The target is a bacterial ester cyclase.

Target sequence: MAGTLEIKELARKLYEDFWTEHDDAVADEIIAADFVDHHVPPEYPPGPEGLRRWAANTRGGFPDFKIKIHRIIAEAEWLACHIEFGGTHTGDFNGIAPTGQYAGAQAISIFRVSEGQFIESWEFADVPGFLEPLGMVLSPVDG

Starting binder sequence: MLRRFRIVDRDDPSVVVAEVTLPVDFSAGPPREAAGLLAFLRYEEGEDTFRIPDEPLPDWTDDQRYLWDLLRHFRRRRR

Co-folded model of the target and the binder:
């Protein structure tokens, strides 16, 4: 395992093995200890533990949550991933009582990779589209 | 740019269920260091933001055109 891990394979492990198949141990393999996820609230810890907690929160509301990969684009240490995620809202999610509705959205995630592991990520997701079937909307704070 | 939002009930916006911090565009996201992948973005002179061109350029790769088209789609769904 000292050889070079294909950078696109990291994305498949993240979205297919970790997120969709619930193989939580994969996080220790593909996520650097100091990994920073810029779109996740700062109270989540860095590294694999932060990812596992974020996923547990998501699955609490959407036990059938899964992520579909539309396209993986790699260049040097960078990945861009076009994904679609969703699940059925059958559990409590951040205080939103179960609605029974399917919610899903598309996103673009950008990753920086170093030594075969994710070290940083950014994501732009269609959050309004995800919330719409749940009867929720975004309202700017101090806006 | 990251912005703070409340998640509110559509029928009664005084009912706040959660708060989130979200990127409103990629201008606060991956920086110029992702240059090869995101080379189609144009920084405006003297600003910390960039714009997405209105039309593709002939020397873009298929991957760059794909990302450009997708980012334009997400941008149009917002105010």
């Amino acid at each position: 395992m000292a050889g070079t891990l294909e950078i696109k394979e990291l994305a498949r492990k993240l979205y297919e093995d970790f997120w969709t198949e619930h193989d939580d141990a994969v996080a220790d393999e593909i996520i650097a200890a100091d990994f920073v996820d810029h779109h996740v609230p700062p109270e989540y810890p860095p590294g694999p533990e932060g990812l596992r907690r974020w996923a547990a929160n998501t699955r609490g509301g959407f036990p059938d949550f899964k992520i579909k990969i539309h396209r993986i684009i790699a260049e040097a240490e960078w990945l861009a991933c076009h994904i679609e995620f969703g699940g059925t809202h059958t559990g409590d999610f951040n205080g939103i009582a179960p609605t029974g509705q399917y919610a899903g959205a598309q996103a673009i995630s950008i990753f920086r990779v170093s030594e075969g592991q994710f070290i940083e990520s950014w994501e732009f997701a269609d959050v309004p589209g995800f919330l719409e079937p749940l009867g929720m909307v975004l309202s700017p704070v101090d806006g | 740019m990251l912005r703070r939002f409340r998640i509110v009930d559509r029928d009664d916006p005084s009912v706040v269920v959660a708060e989130v911090t979200l990127p409103v565009d990629f201008s606060a996201g991956p920086p110029r260091e992702a240059a090869g992948l995101l080379a189609f973005l144009r920084y405006e002179e003297g600003e910390d933001t960039f714009r997405i061109p209105d039309e593709p350029l002939p020397d873009w790769t298929d991957d760059q055109r794909y990302l450009w088209d997708l980012l334009r789609h997400f941008r149009r769904r917002r105010r």

All structures here are modeled, and every effect on binding is a prediction drawn from them rather than a measurement.

## Variant 1: P31D and E33R

The binder's Pro31 rests on target Trp122, while Glu33 lies against target Trp78 and hydrogen-bonds to it through the backbone. Assessed for binding, the P31D and E33R variant is predicted to hold the target less strongly than the starting design, which remains the current lead.

The model finds no reliable placement for it. Putting a charge where proline meets an aromatic ring may be costly, but either replacement could be responsible.

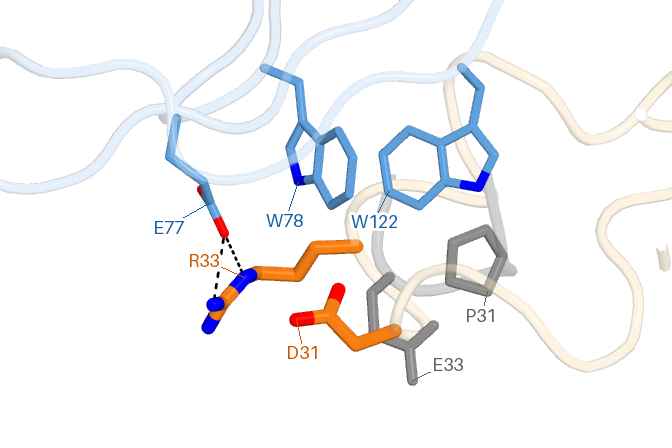
P31D and E33R near target Glu77, Trp78 and Trp122, with old side chains in gray, new ones in orange and target residues in blue. Each close-up shows one of several predicted models, with close polar atoms joined by dashes; the text counts only contacts that most of the models share.

## Variant 2: V17W

Val17, in the binder's second strand, touches target Ile96 and Met136. On this prediction, V17W would make binding no different, so valine stays.

Tryptophan meets the same partners, suggesting that the site tolerates bulk without rewarding it.

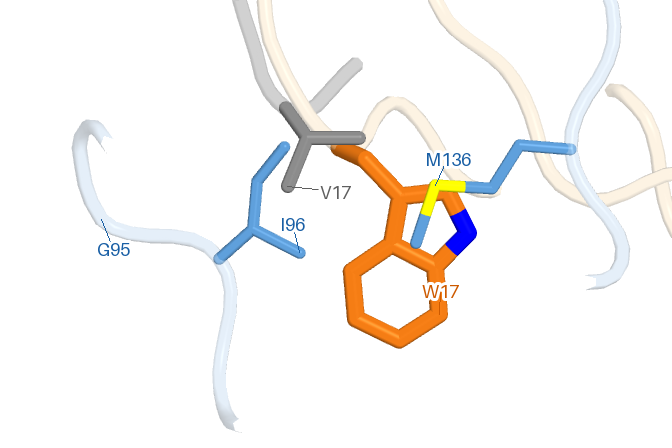
V17W beside target Gly95, Ile96 and Met136.

## Variant 3: G36R and L67K

Gly36 in the binder's first helix only grazes target Glu75, and Leu67 in the second helix sits on target Ile73 and Ala80. The combined G36R and L67K change is predicted to hurt binding and is dropped.

No dependable complex emerges. Lysine plausibly suits that nonpolar patch poorly, although the arginine may also contribute.

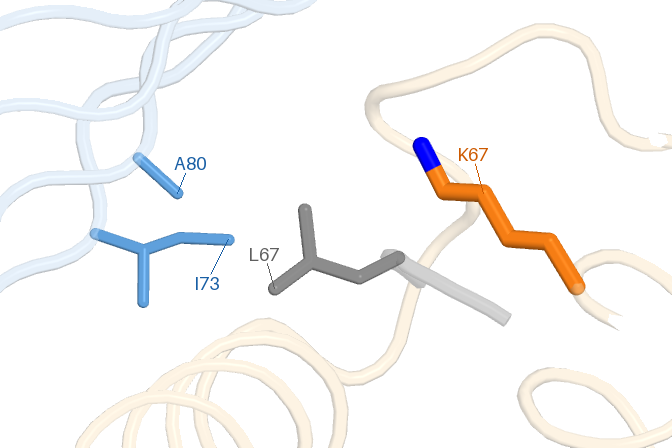
L67K, overlaid on the earlier design's pose, with target Ile73 and Ala80.

## Variant 4: A34M and Y66L

The binder's Ala34 touches target Trp78, while Tyr66 lies against target Arg71 and His82 and hydrogen-bonds to the histidine. Together, A34M and Y66L weaken predicted binding, and neither is kept.

The binder's position is uncertain in this model. Leucine cannot supply tyrosine's hydrogen bond, and methionine might crowd Trp78, but these possibilities cannot be separated.

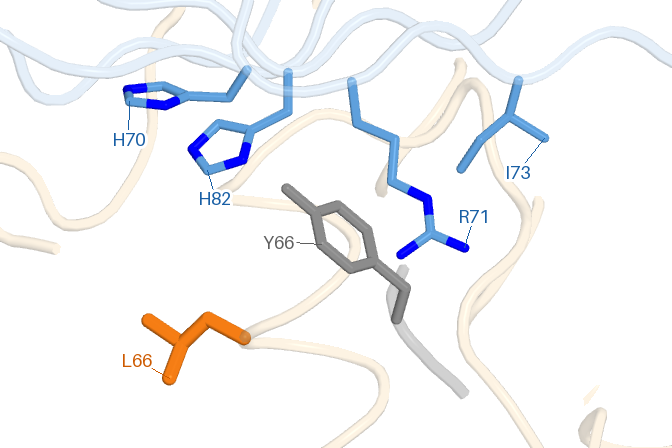
Y66L, overlaid on the earlier design's pose, with target His70, Arg71, Ile73 and His82.

## Variant 5: P30L

Pro30, in a binder loop, contacts target Ile110 and Trp122. With P30L, predicted binding improves, and this variant becomes the current lead.

Leucine keeps the same partners and may fit their hydrophobic surface more closely, or let the loop relax. Elsewhere, binder Phe74 gains contact with target Ala125, and binder Leu37 loses its backbone hydrogen bond to target Glu75.

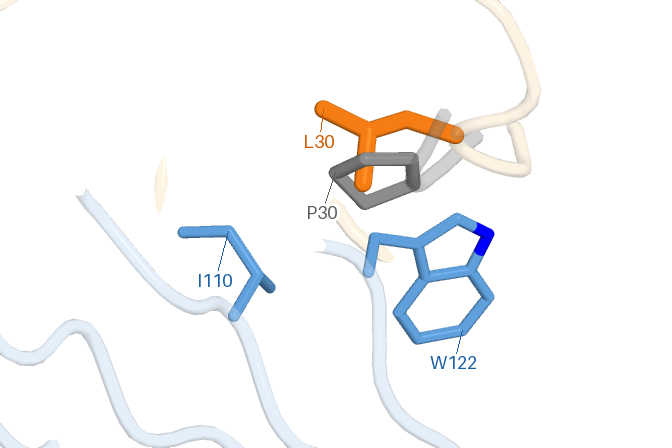
P30L against target Ile110 and Trp122.

## Variant 6: L70F

Leu70, in the binder's second helix, rests on target His82 and Ile108. Bearing L70F, the binder is expected to bind with about the same strength, so leucine stays.

The ring also reaches target Gln106, while binder Phe74 trades target Ile108 for Asp126. The added bulk seems to redistribute packing without improving it.

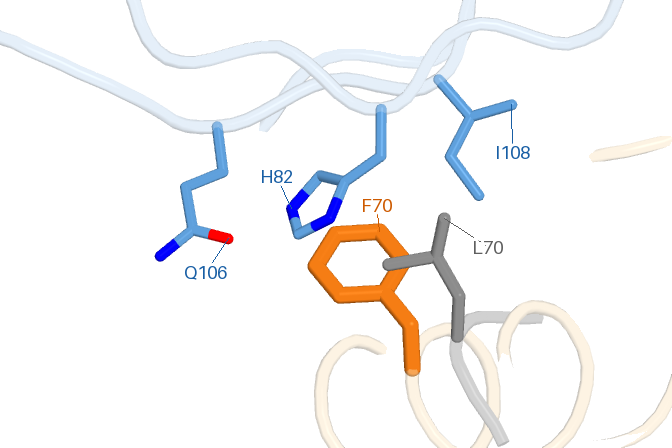
L70F with target His82, Gln106 and Ile108.

## Variant 7: L37I and D62E

The binder's Leu37 touches target Glu75, Trp78, Ala80 and Ile110, whereas Asp62 only brushes target Arg71. Assessed against the current lead, the L37I and D62E variant is predicted to bind more strongly, and both replacements carry forward.

Ile37 adds target Ile73 and Leu79, while Glu62 still makes little contact. Binder Arg3 and Pro31 lose touch with target Pro140 and Trp78, respectively. Isoleucine's branching may fit the target's strands better, but its effect is not isolated.

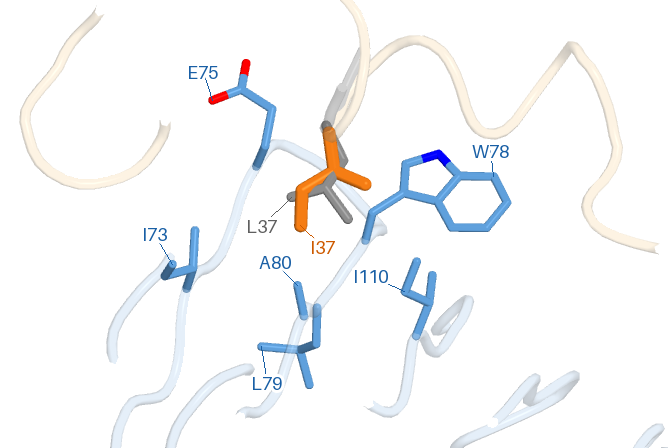
L37I among target Ile73, Glu75, Trp78, Leu79, Ala80 and Ile110.

## Variant 8: R78Y

In the current lead, the binder's Arg78, near the end of the second helix, has no lasting contact with the target. On this prediction, R78Y would leave binding much as it is, and arginine stays.

Tyrosine reaches target Phe124, Pro128 and Leu138 and hydrogen-bonds to the backbone of Ala125. New contacts alone therefore do not guarantee a predicted gain.

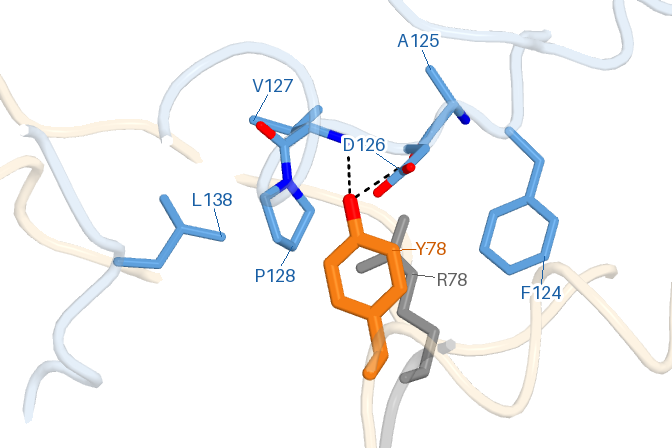
R78Y near target Phe124, Ala125, Asp126, Val127, Pro128 and Leu138.

## Variant 9: L38H and R78K

Neither Leu38 nor Arg78 of the binder touches the target consistently. The L38H and R78K change hurts computed binding and is set aside.

His38 meets target Ile110, while Lys78 stays unengaged. The contacts do not explain the loss, though a polar histidine may be ill suited to that hydrophobic neighbor.

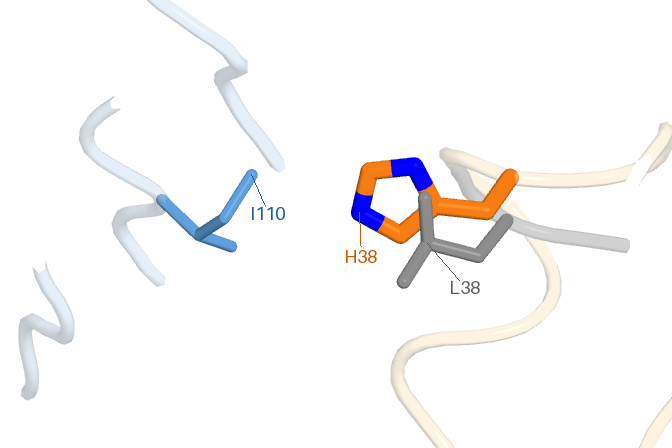
L38H beside target Ile110.

## Variant 10: F26H and D63N

The binder's Phe26 lies on target Phe124, while Asp63 forms a salt bridge with target Arg71 and touches Ile73. F26H and D63N together are predicted to weaken binding, so the current lead stands.

His26 makes no stable contact, and Asn63 keeps Ile73 but offers Arg71 only a neutral hydrogen bond. Binder Glu62 takes up a salt bridge to Arg71, and binder Ala28 and Leu67 reach target Phe124 and Ile108, respectively. These gains apparently cannot offset the lost aromatic packing, the lost charge, or both.

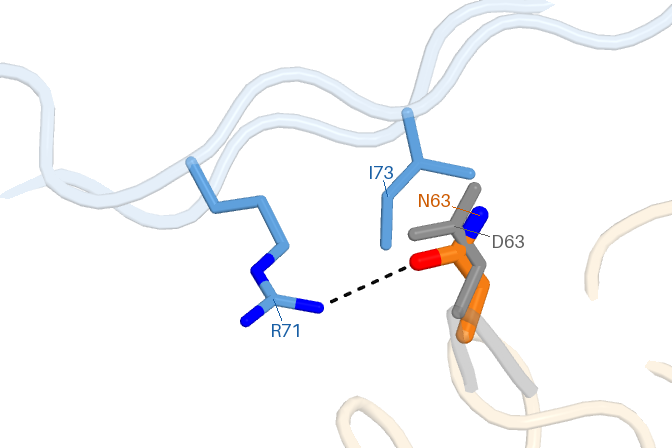
D63N with target Arg71 and Ile73.

## Variant 11: H73A and R78Y

The binder's His73 and Arg78 both lack persistent target contacts. With H73A and R78Y, predicted binding holds steady, and neither is adopted.

Ala73 remains unengaged. Tyr78 again meets target Phe124, Pro128 and Leu138, now hydrogen-bonding to the backbones of Ala125 and Val127, and binder Glu33 regains its backbone bond to target Trp78. Since R78Y alone is also neutral, His73 appears dispensable.

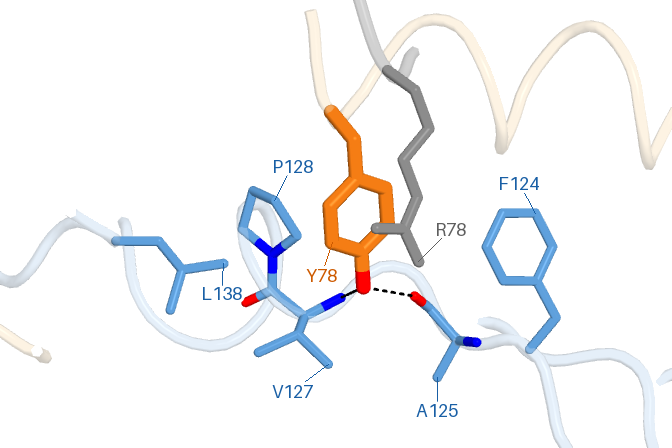
R78Y with target Phe124, Ala125, Val127, Pro128 and Leu138.

## Variant 12: L71A and R78Y

In the binder's second helix, Leu71 contacts target Ile108, and Arg78 has no regular partner. Bearing L71A and R78Y, the binder is predicted to bind more strongly and becomes the current lead.

Ala71 only skims target Ile108 and Phe124. Tyr78 touches target Pro128 and Leu138 and bonds to the Ala125 and Val127 backbones, while binder Leu67 and Pro31 gain target Ile108 and Trp78, respectively. Because R78Y alone is neutral, L71A makes the difference, at least alongside tyrosine. A smaller side chain may let the helix settle better.

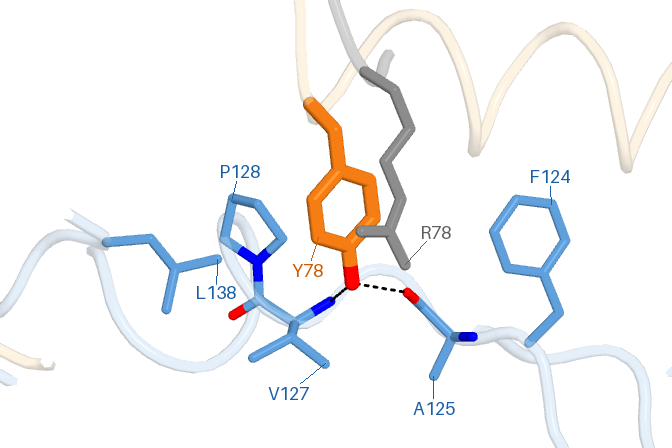
R78Y beside target Phe124, Ala125, Val127, Pro128 and Leu138.

## Variant 13: R10A and F74I

The binder's loop residue Arg10 touches target Gly135 and Val137 and hydrogen-bonds to the backbones of Glu132 and Gly135. Binder Phe74 covers target Gln106, Ala107, Ile108 and Phe124. Assessed for binding, the R10A and F74I variant is predicted to surpass the current lead, and both replacements are kept.

Ala10 retains only the backbone bond to Gly135. Ile74 keeps Ala107 and Phe124 but shifts to Ala125 and Asp126. The smaller hydrophobe may fit better, though neither replacement is tested alone.

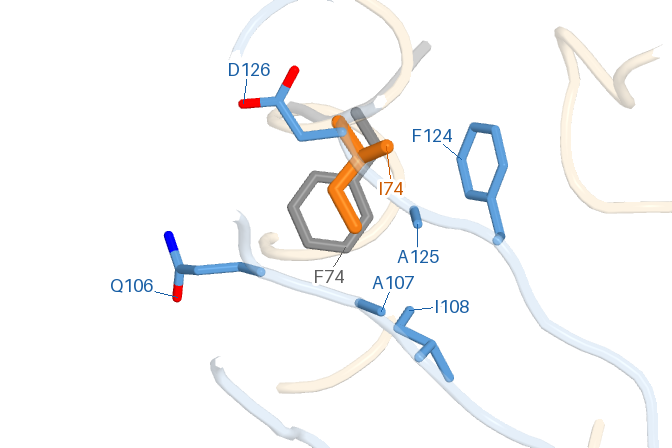
F74I among target Gln106, Ala107, Ile108, Phe124, Ala125 and Asp126.

## Variant 14: R6H and E33A

Arg6, in the binder's first strand, pairs with the backbone of target Ser139 and touches Val141. Binder Glu33 bonds through its backbone to target Trp78. On this prediction, R6H and E33A would make little difference to binding, and they are not retained.

His6 preserves the same contacts, Ala33 just grazes Trp78, and binder Glu62 gains a salt bridge to target Arg71. Strand pairing uses backbone atoms, which probably explains the tolerance at position 6.

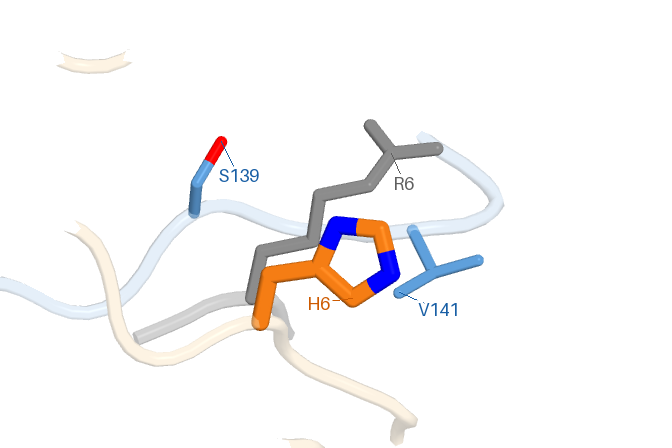
R6H with target Ser139 and Val141.

## Variant 15: E62F and L67W

The binder's Glu62 has only a marginal contact with target Arg71, while Leu67 rests on target Ile73 and Ile108. The E62F and L67W change is expected to hurt binding, so the current lead stays.

Phe62 finds no steady partner. Trp67 spreads onto target Arg71, Ala80, Cys81 and His82 as well, while binder Asp63 loses Ile73. Tryptophan may crowd the helix, or removing an acid near Arg71 may be costly.

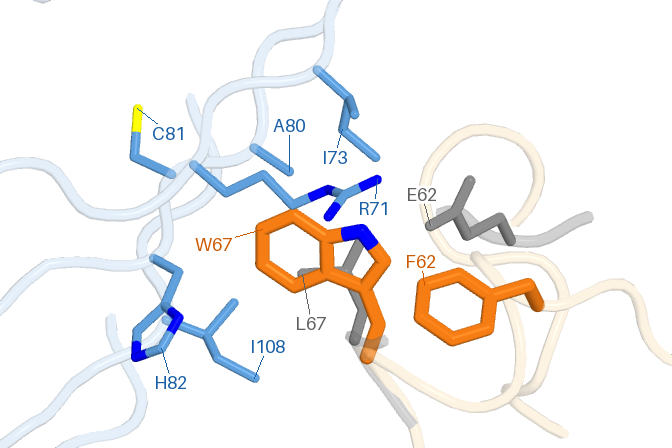
L67W and E62F near target Arg71, Ile73, Ala80, Cys81, His82 and Ile108.

## Variant 16: Y78L

The binder's Tyr78 hydrogen-bonds to the backbone of target Ala125 and touches Pro128 and Leu138. Y78L strengthens predicted binding and is carried forward.

Leucine gives up the hydrogen bond and nestles against target Phe124 and Pro128. Compared with the arginine, lysine and tyrosine tried here, a compact nonpolar side chain seems to suit this patch better.

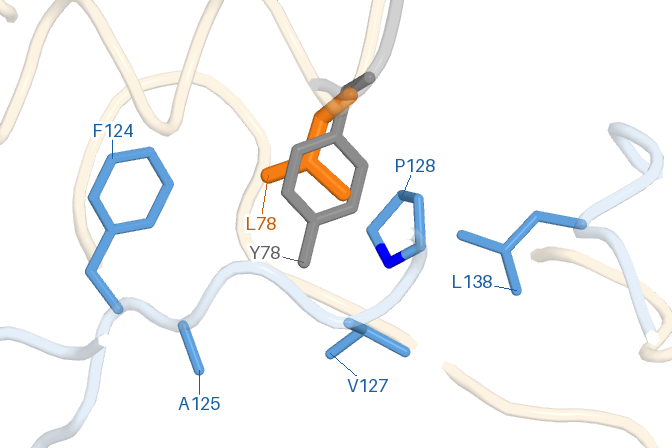
Y78L with target Phe124, Ala125, Val127, Pro128 and Leu138.

## What the predictions favor

The best design overall is Variant 16, which carries R10A, P30L, L37I, D62E, L71A, F74I and R78L. It is predicted to bind far more strongly than the starting design, with a confidently modeled interface.

Final binder sequence: MLRRFRIVDADDPSVVVAEVTLPVDFSAGLPREAAGILAFLRYEEGEDTFRIPDEPLPDWTEDQRYLWDLARHIRRRLR

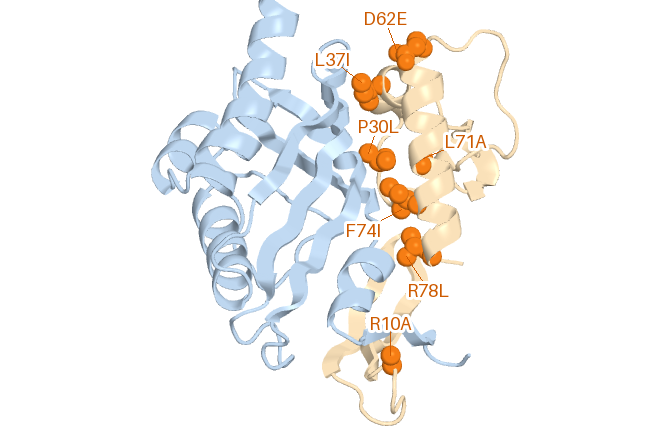
The final complex, with the target in pale blue, the binder in pale orange and side chains that differ from the start as orange spheres.

The predictions favor a binder whose first strand pairs with target Val137, Ser139 and Val141 through Val8, Arg6 and Arg4, with Phe5 and Ile7 supplying nonpolar packing. Hydrophobic side chains cover the target's own strands: binder Phe26 on Phe124, Leu30 and Pro31 on Trp122, and Ile37 across Ile73, Trp78 and Ala80.

Along the binder's second helix, the preferred pattern is aliphatic, with Leu67 and Leu70 on target Ile108, a small Ala71, and Ile74 and Leu78 on target Phe124. Polar partners flank this patch: binder Glu62 and Asp63 pair with target Arg71, Tyr66 with His82, and Arg77 with Asp126 and Glu132.

The predictions argue against charged or polar replacements at binder positions 26, 31, 38 and 67, against removing the acids at 62 and 63 or the tyrosine at 66, and against tryptophan at 67, although each warning comes from paired replacements. Larger aromatics at 17 and 70 bring no predicted gain, so this target appears to reward close fit more than bulk.